The target is a type II toxin-antitoxin system RelE/ParE family toxin from an unclassified Reichenbachiella.

Target sequence: MALQVNWSPLAQDKRKSILAFWIENNGDHSYSLKFNSLFKEATTQLSKFPYIGRPSDIPGVRIKIVRDYLLFYEDTKFTIEILTIWDSRQDPTNLKIDS

Starting nanobody binder, numbered sequentially along the chain: QVQLVESGGGLVQAGGSLRLSCAASGNIFIILQGGWYRQTPGSQRELVATIGPATKGEAGNTNYVDSVKGRFTISGDNAKNTVYLQMSSLKPEDTAVYYCNLIILNRRTREEYSYWGQGTQVTVSS

All structures and binding effects described here are computed predictions, not measurements.

## Trial 1: positions 28 and 105

Changing the binder's isoleucine 28 to leucine and leucine 105 to phenylalanine is predicted to be neutral, and the starting design remains the running best. In CDR1, position 28 loses a marginal contact with target Ile58. In CDR3, the larger Phe105 keeps target Leu83 and also reaches Leu10 and Thr84, so an aromatic ring appears to fit here.

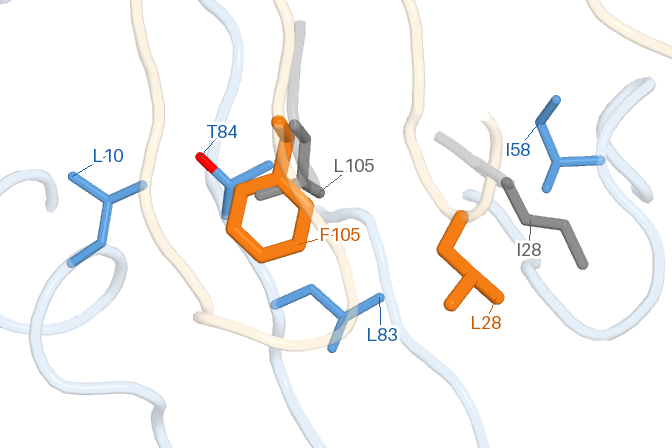
Leucine 105 to phenylalanine and isoleucine 28 to leucine, with old side chains in gray, new ones in orange, and target Leu10, Ile58, Leu83 and Thr84 in blue. Throughout, dashed lines are the polar contacts of just the one model drawn; some don't hold up in repeat predictions, and the text doesn't count them.

## Trial 2: position 112

Substituting glutamate 112 to phenylalanine in CDR3 gives a large predicted loss. The glutamate forms a salt bridge with target Lys14, hydrogen-bonds to Thr84 and rests against Leu10. The variant cannot be placed reliably on the target, plausibly because a nonpolar ring supplies neither polar interaction.

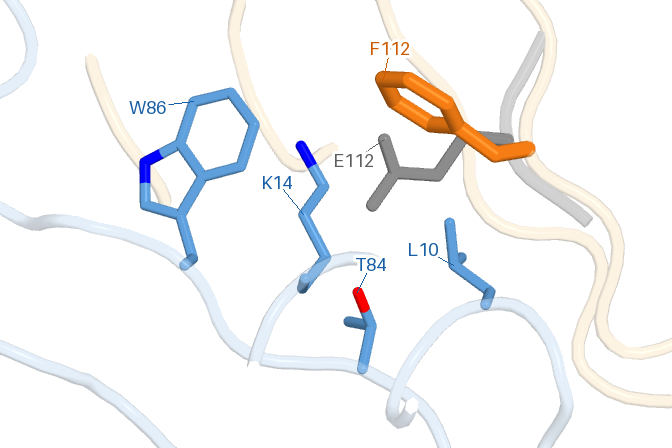
Glutamate 112 to phenylalanine, with target Leu10, Lys14, Thr84 and Trp86.

## Trial 3: positions 54, 110 and 111

With alanine 54 to glycine, arginine 110 to phenylalanine and glutamate 111 to leucine, the design ranks far worse. No dependable binding geometry emerges. Binder Ala54 and Glu111 only graze the target, whereas Arg110 forms salt bridges with target Glu74 and Glu81 and contacts Ser8 and Leu83. Removing that positive charge is the likeliest cause, although it is not tested alone.

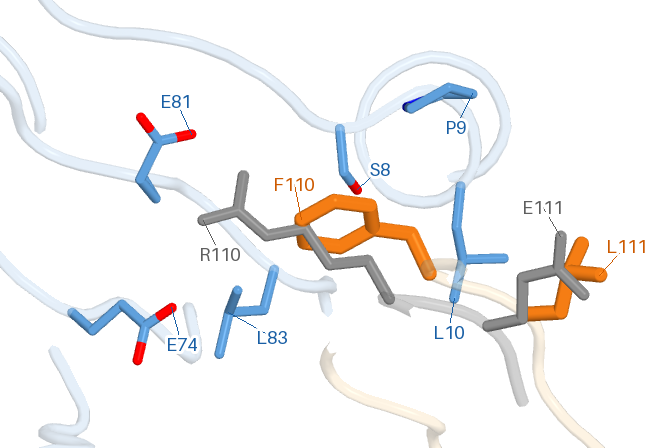
Arginine 110 to phenylalanine and glutamate 111 to leucine, with target Leu10, Glu74, Glu81 and Leu83.

## Trial 4: position 58

Glutamate 58 to glutamine, in CDR2, leaves computed binding about level and is not retained. The salt bridge with target Arg54 becomes a hydrogen bond, and binder Trp116 gains contact with target Ile97. A neutral polar partner seems sufficient for this arginine.

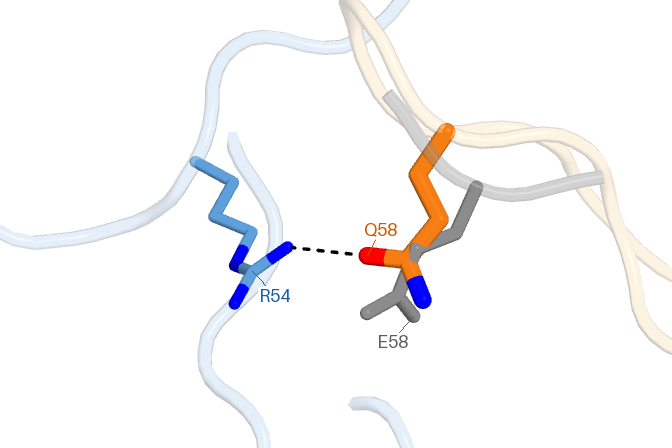
Glutamate 58 to glutamine, with target Arg54.

## Trial 5: position 32

Computed binding goes down sharply with leucine 32 to isoleucine in CDR1. The leucine lies against target Phe72, Thr84 and Trp86. Isoleucine keeps both aromatic partners but misses Thr84, and binder Ile30 loses target Phe72. Since the two isomers are similarly hydrophobic, this patch is probably sensitive to side-chain shape.

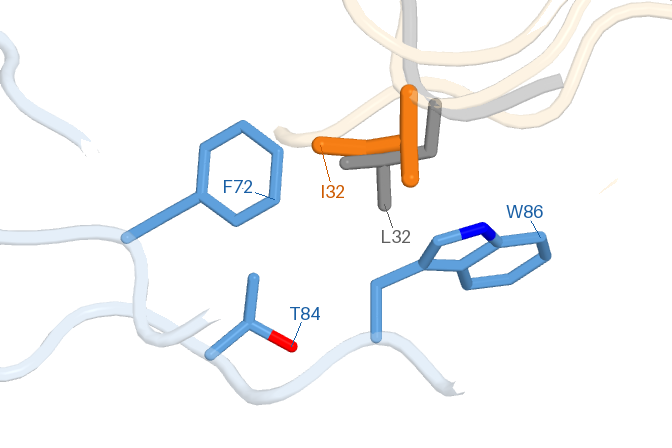
Leucine 32 to isoleucine, with target Phe72, Thr84 and Trp86.

## Trial 6: position 53

Proline 53 to tryptophan, in CDR2, is expected to make a weaker binder. The compact proline sits against target Phe72 and Trp86, while tryptophan finds no lasting partner. Contacts shift elsewhere too: CDR3 picks up target Trp86, Leu95 and Asp98, but binder Leu47 and Arg107 lose target Pro92 and Ile58, respectively. The substitution may disturb a loop shape that proline supports.

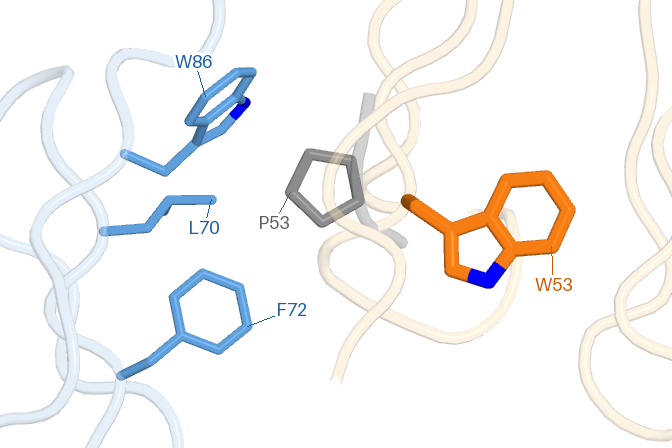
Proline 53 to tryptophan, with target Leu70, Phe72 and Trp86.

## Trial 7: position 32

Leucine 32 to proline is predicted to be strongly deleterious. Where leucine covers target Phe72, Thr84 and Trp86, the proline variant yields no trustworthy complex. Proline has a shorter reach and restricts the backbone, either of which could spoil the fit of CDR1.

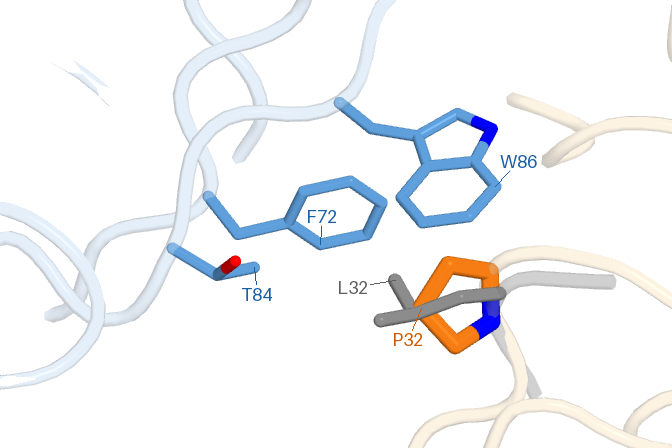
Leucine 32 to proline, with target Phe72, Thr84 and Trp86.

## Trial 8: position 55

Threonine 55 to methionine, in CDR2, brings a predicted gain and becomes the running best. Threonine contacts only target Arg54, to which it hydrogen-bonds. Methionine gives up that bond but stays against Arg54 and extends to Ile63, Ile65 and Leu70. Covering this hydrophobic cluster with a long, flexible side chain apparently outweighs the losses, which also include binder Asn78's hydrogen bond to target Asp57 and binder Ile30's contact with target Ile58.

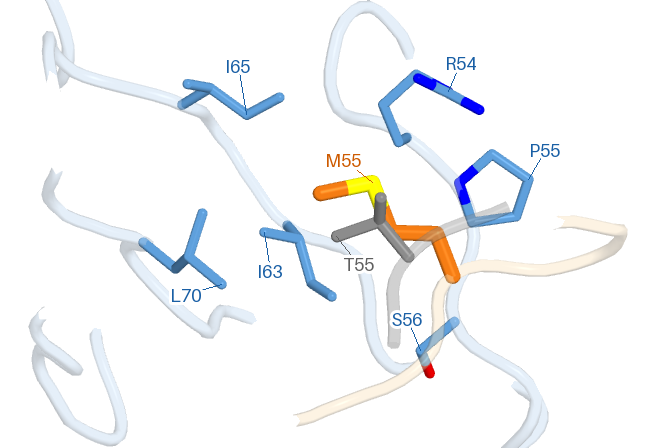
Threonine 55 to methionine, with target Arg54, Ile63, Ile65 and Leu70.

## Trial 9: position 32

Leucine 32 to proline, now alongside Met55, ranks far worse than the running best. The modelled proline touches target Phe72 and Trp86 but not Thr84. Binder Pro53 trades target Trp86 for Leu70, and binder Leu105 loses target Leu83. New hydrogen bonds from binder Asn78 and Glu112 do not compensate, again suggesting that leucine's shape matters.

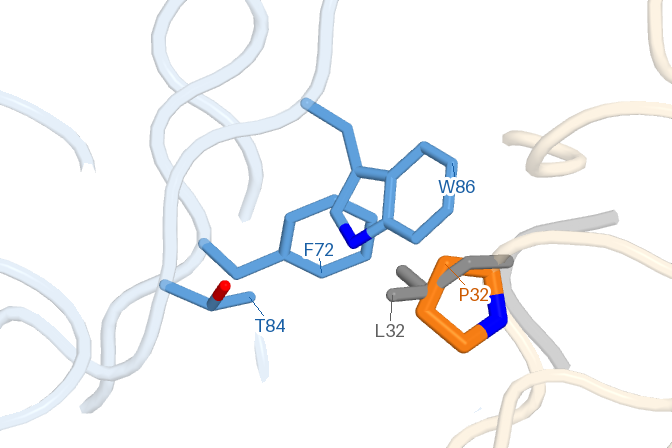
Leucine 32 to proline in the Met55 design, with target Phe72, Thr84 and Trp86.

## Trial 10: positions 50 and 111

Computed binding goes up with threonine 50 to arginine in CDR2 and glutamate 111 to glutamine in CDR3, and both are carried forward. Position 50 exchanges a faint contact with target Pro92 for one with Gln90, Gln111 brushes target Leu10, and binder Ile30 regains target Ile58. These small changes do not clearly explain the result, and neither substitution can be credited separately.

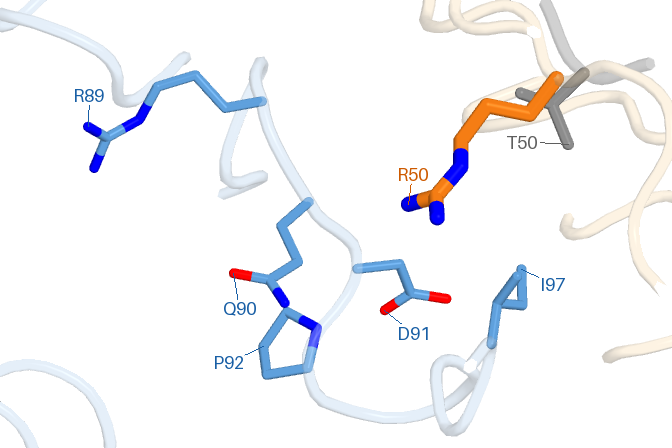
Threonine 50 to arginine, with target Arg89, Gln90, Asp91 and Pro92.

## Trial 11: position 33

Glutamine 33 to asparagine, in CDR1, is predicted to be neutral, so the running best stands. The shorter amide still meets target Trp86. Binder Arg50 gains target Leu95, and binder Asn101 and Trp116 engage target Ile97, but these additions bring no clear predicted benefit.

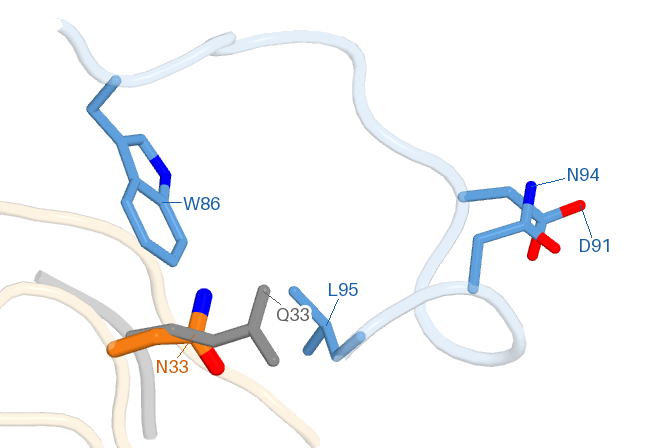
Glutamine 33 to asparagine, with target Trp86, Asp91, Asn94 and Leu95.

## Trial 12: position 105

The design with leucine 105 to valine ranks worse. In the running best, the leucine contacts target Leu83 and Thr84. Valine keeps Thr84 and touches Leu10 but loses Leu83, while binder Glu112 loses its hydrogen bond to target Thr84. Together with the tolerated phenylalanine of trial 1, this suggests a need for a hydrophobic side chain long enough to reach Leu83.

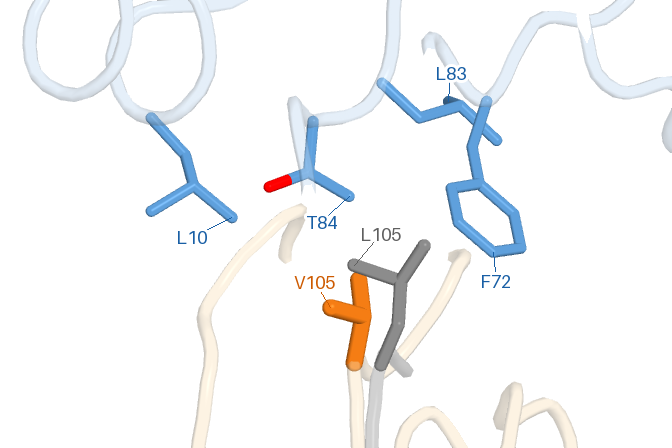
Leucine 105 to valine, with target Leu10, Phe72, Leu83 and Thr84.

## Trial 13: positions 32 and 54

Combining leucine 32 to phenylalanine with alanine 54 to leucine produces a large predicted loss. Phe32 contacts target Phe72 and Trp86, plus Thr84, which Leu32 misses in the current running best. Leu54 presses against target Asp57, which alanine only skims. Farther away, binder Arg107 loses target Pro59 and Val61, and binder Arg110 loses its salt bridge to target Glu74. Added bulk at either site may unseat CDR3, and touching Thr84 is evidently not enough.

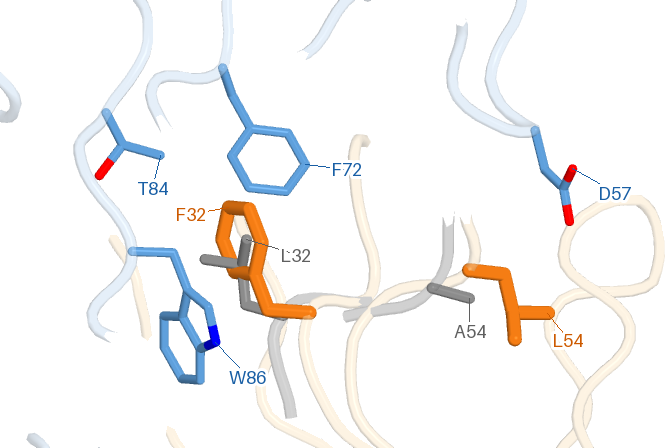
Leucine 32 to phenylalanine and alanine 54 to leucine, with target Asp57, Phe72, Thr84 and Trp86.

## Trial 14: positions 53 and 103

Proline 53 to valine with isoleucine 103 to valine is expected to give a much weaker binder. Position 53 loses target Leu70, Phe72 and Trp86, whereas Val103 in CDR3 keeps Trp86 and adds Leu95. New contacts appear at target Gln90, Pro92 and Asp98, but binder Arg107 and Arg110 lose some of theirs. The similar detachment of Trp53 in trial 6 points toward the missing proline, though Val103 may contribute.

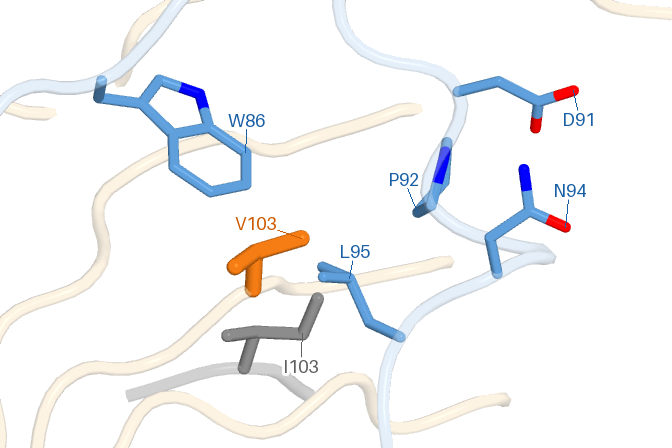
Isoleucine 103 to valine, with target Trp86, Pro92 and Leu95.

## Trial 15: positions 33, 104 and 114

Together, glutamine 33 to asparagine, isoleucine 104 to alanine and serine 114 to proline are predicted to be beneficial, and all enter the running best. Asn33 keeps target Trp86, and position 104 has no stable contact before or after. Unlike serine, Pro114 in CDR3 lies along target Ile97, Asp98 and Ser99. Binder Asn101 also hydrogen-bonds to the target's Ile97 backbone, and binder Arg50 meets target Leu95, while the CDR3 arginines lose some contacts.

Since Asn33 alone is predicted to be neutral, the proline's fit against the target's C-terminal tail is a plausible explanation. An indirect effect of Ala104 cannot be excluded.

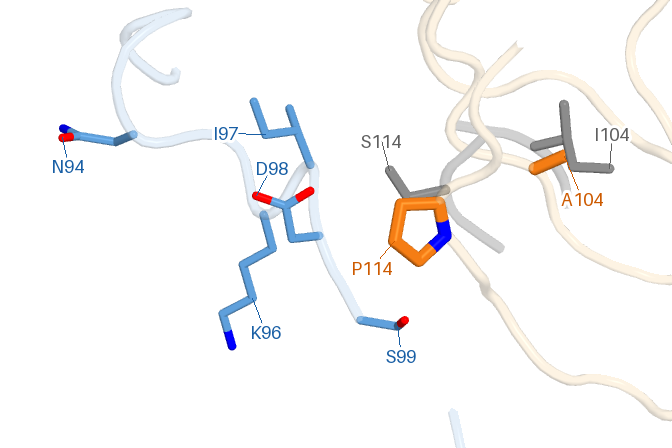
Serine 114 to proline and isoleucine 104 to alanine, with target Ile97, Asp98 and Ser99.

## Trial 16: positions 33, 105 and 113

Computed binding falls steeply with asparagine 33 to aspartate, leucine 105 to aspartate and tyrosine 113 to tryptophan. The variant has no reliable placement. The aspartates introduce charge where the original residues meet target Trp86 and Leu83, and tryptophan removes the hydroxyl of a tyrosine that hydrogen-bonds to target Ser99. Burying charge against nonpolar surface is probably costly, but the three effects cannot be separated.

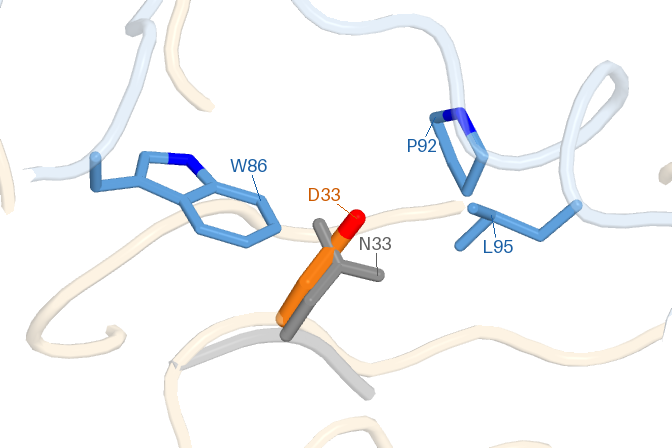
Asparagine 33 to aspartate, with target Trp86, Pro92 and Leu95.

## Trial 17: positions 32 and 56

Leucine 32 to lysine paired with lysine 56 to tyrosine ranks far worse. Lys32 keeps target Trp86, loses Phe72 and Thr84, and brings a positive charge close to target Lys14. In CDR2, position 56 gives up its packing and backbone hydrogen bond with target Pro55, engaging Arg54, Ser56 and Ile63 instead. The binder shifts on the target, and its Glu58 loses the salt bridge to target Arg54. Charge repulsion and poorer packing at position 32 are likely contributors, although Tyr56 may share responsibility.

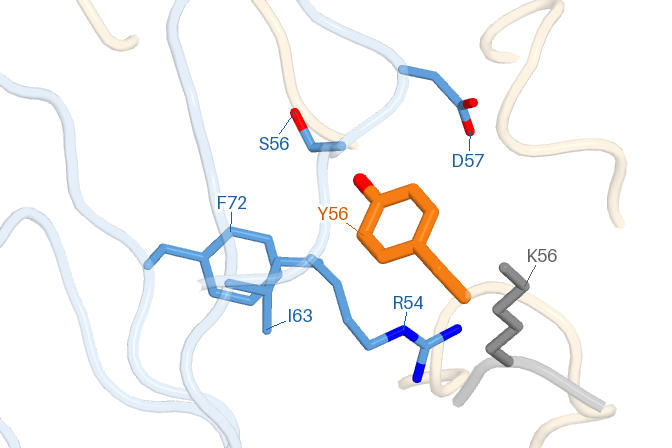
Lysine 56 to tyrosine, with the old binder laid onto the new pose and target Arg54, Ser56 and Ile63 drawn.

## Trial 18: position 50

Arginine 50 to isoleucine causes a large predicted loss. Both side chains contact target Pro92 and Leu95, but with isoleucine, binder Asn63 loses target Pro92 and binder Asn101 loses both its packing and its hydrogen bond with target Ile97. Arginine's length or charge may help arrange this edge of the interface, an effect its direct contacts do not explain.

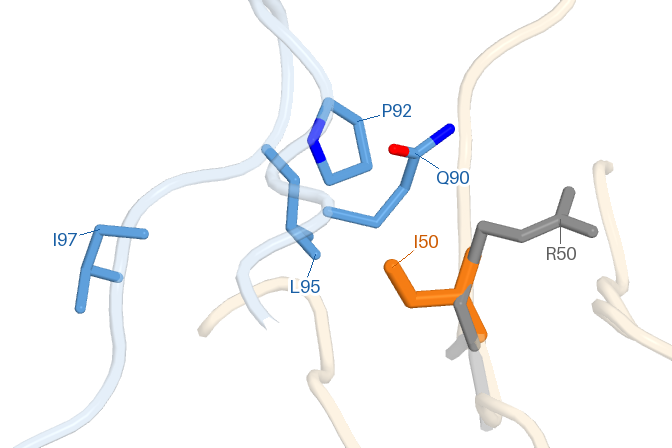
Arginine 50 to isoleucine, with target Gln90, Pro92, Leu95 and Ile97.

## The best design and what the target favors

The best design overall comes from trial 15. It ranks far better than the start, and its interface is predicted with confidence. It differs by Asn33, Arg50, Met55, Ala104, Gln111 and Pro114.

Final binder sequence: QVQLVESGGGLVQAGGSLRLSCAASGNIFIILNGGWYRQTPGSQRELVARIGPAMKGEAGNTNYVDSVKGRFTISGDNAKNTVYLQMSSLKPEDTAVYYCNLIALNRRTRQEYPYWGQGTQVTVSS

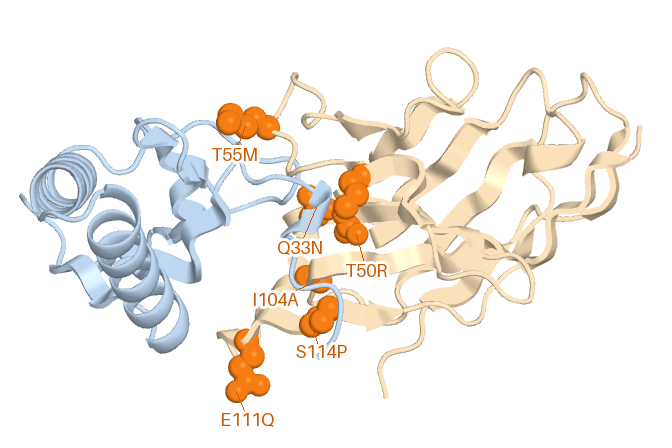
The final complex, with the target in pale blue, the binder in pale orange and side chains that differ from the start as orange spheres.

The predictions favor closely fitted nonpolar side chains around target Phe72 and Trp86, supplied by binder Ile30, Leu32, Pro53 and Ile103. Every design that replaces Leu32 or Pro53 ranks worse. Beside this core, the target's Ile63, Ile65 and Leu70 suit a long hydrophobic residue such as methionine at binder position 55. Target Leu83 is served by leucine, or possibly phenylalanine, at position 105.

Around these patches, the predictions favor complementary charges: binder Glu112 opposite target Lys14, and binder Arg107 and Arg110 at the acidic site formed by target Glu74 and Glu81. Binder position 58 accepts glutamate or glutamine, and position 33 either glutamine or asparagine. The target's C-terminal stretch, from Pro92 to Ser99, is held in the model by binder Arg50, Asn101, Tyr113, Pro114 and Trp116, with arginine strongly preferred to isoleucine at position 50.

The changes to avoid, according to the predictions, are reshaping the core residues, shortening position 105, replacing the charges at 110 and 112 with aromatic rings and, less certainly, introducing charge at the hydrophobic patches.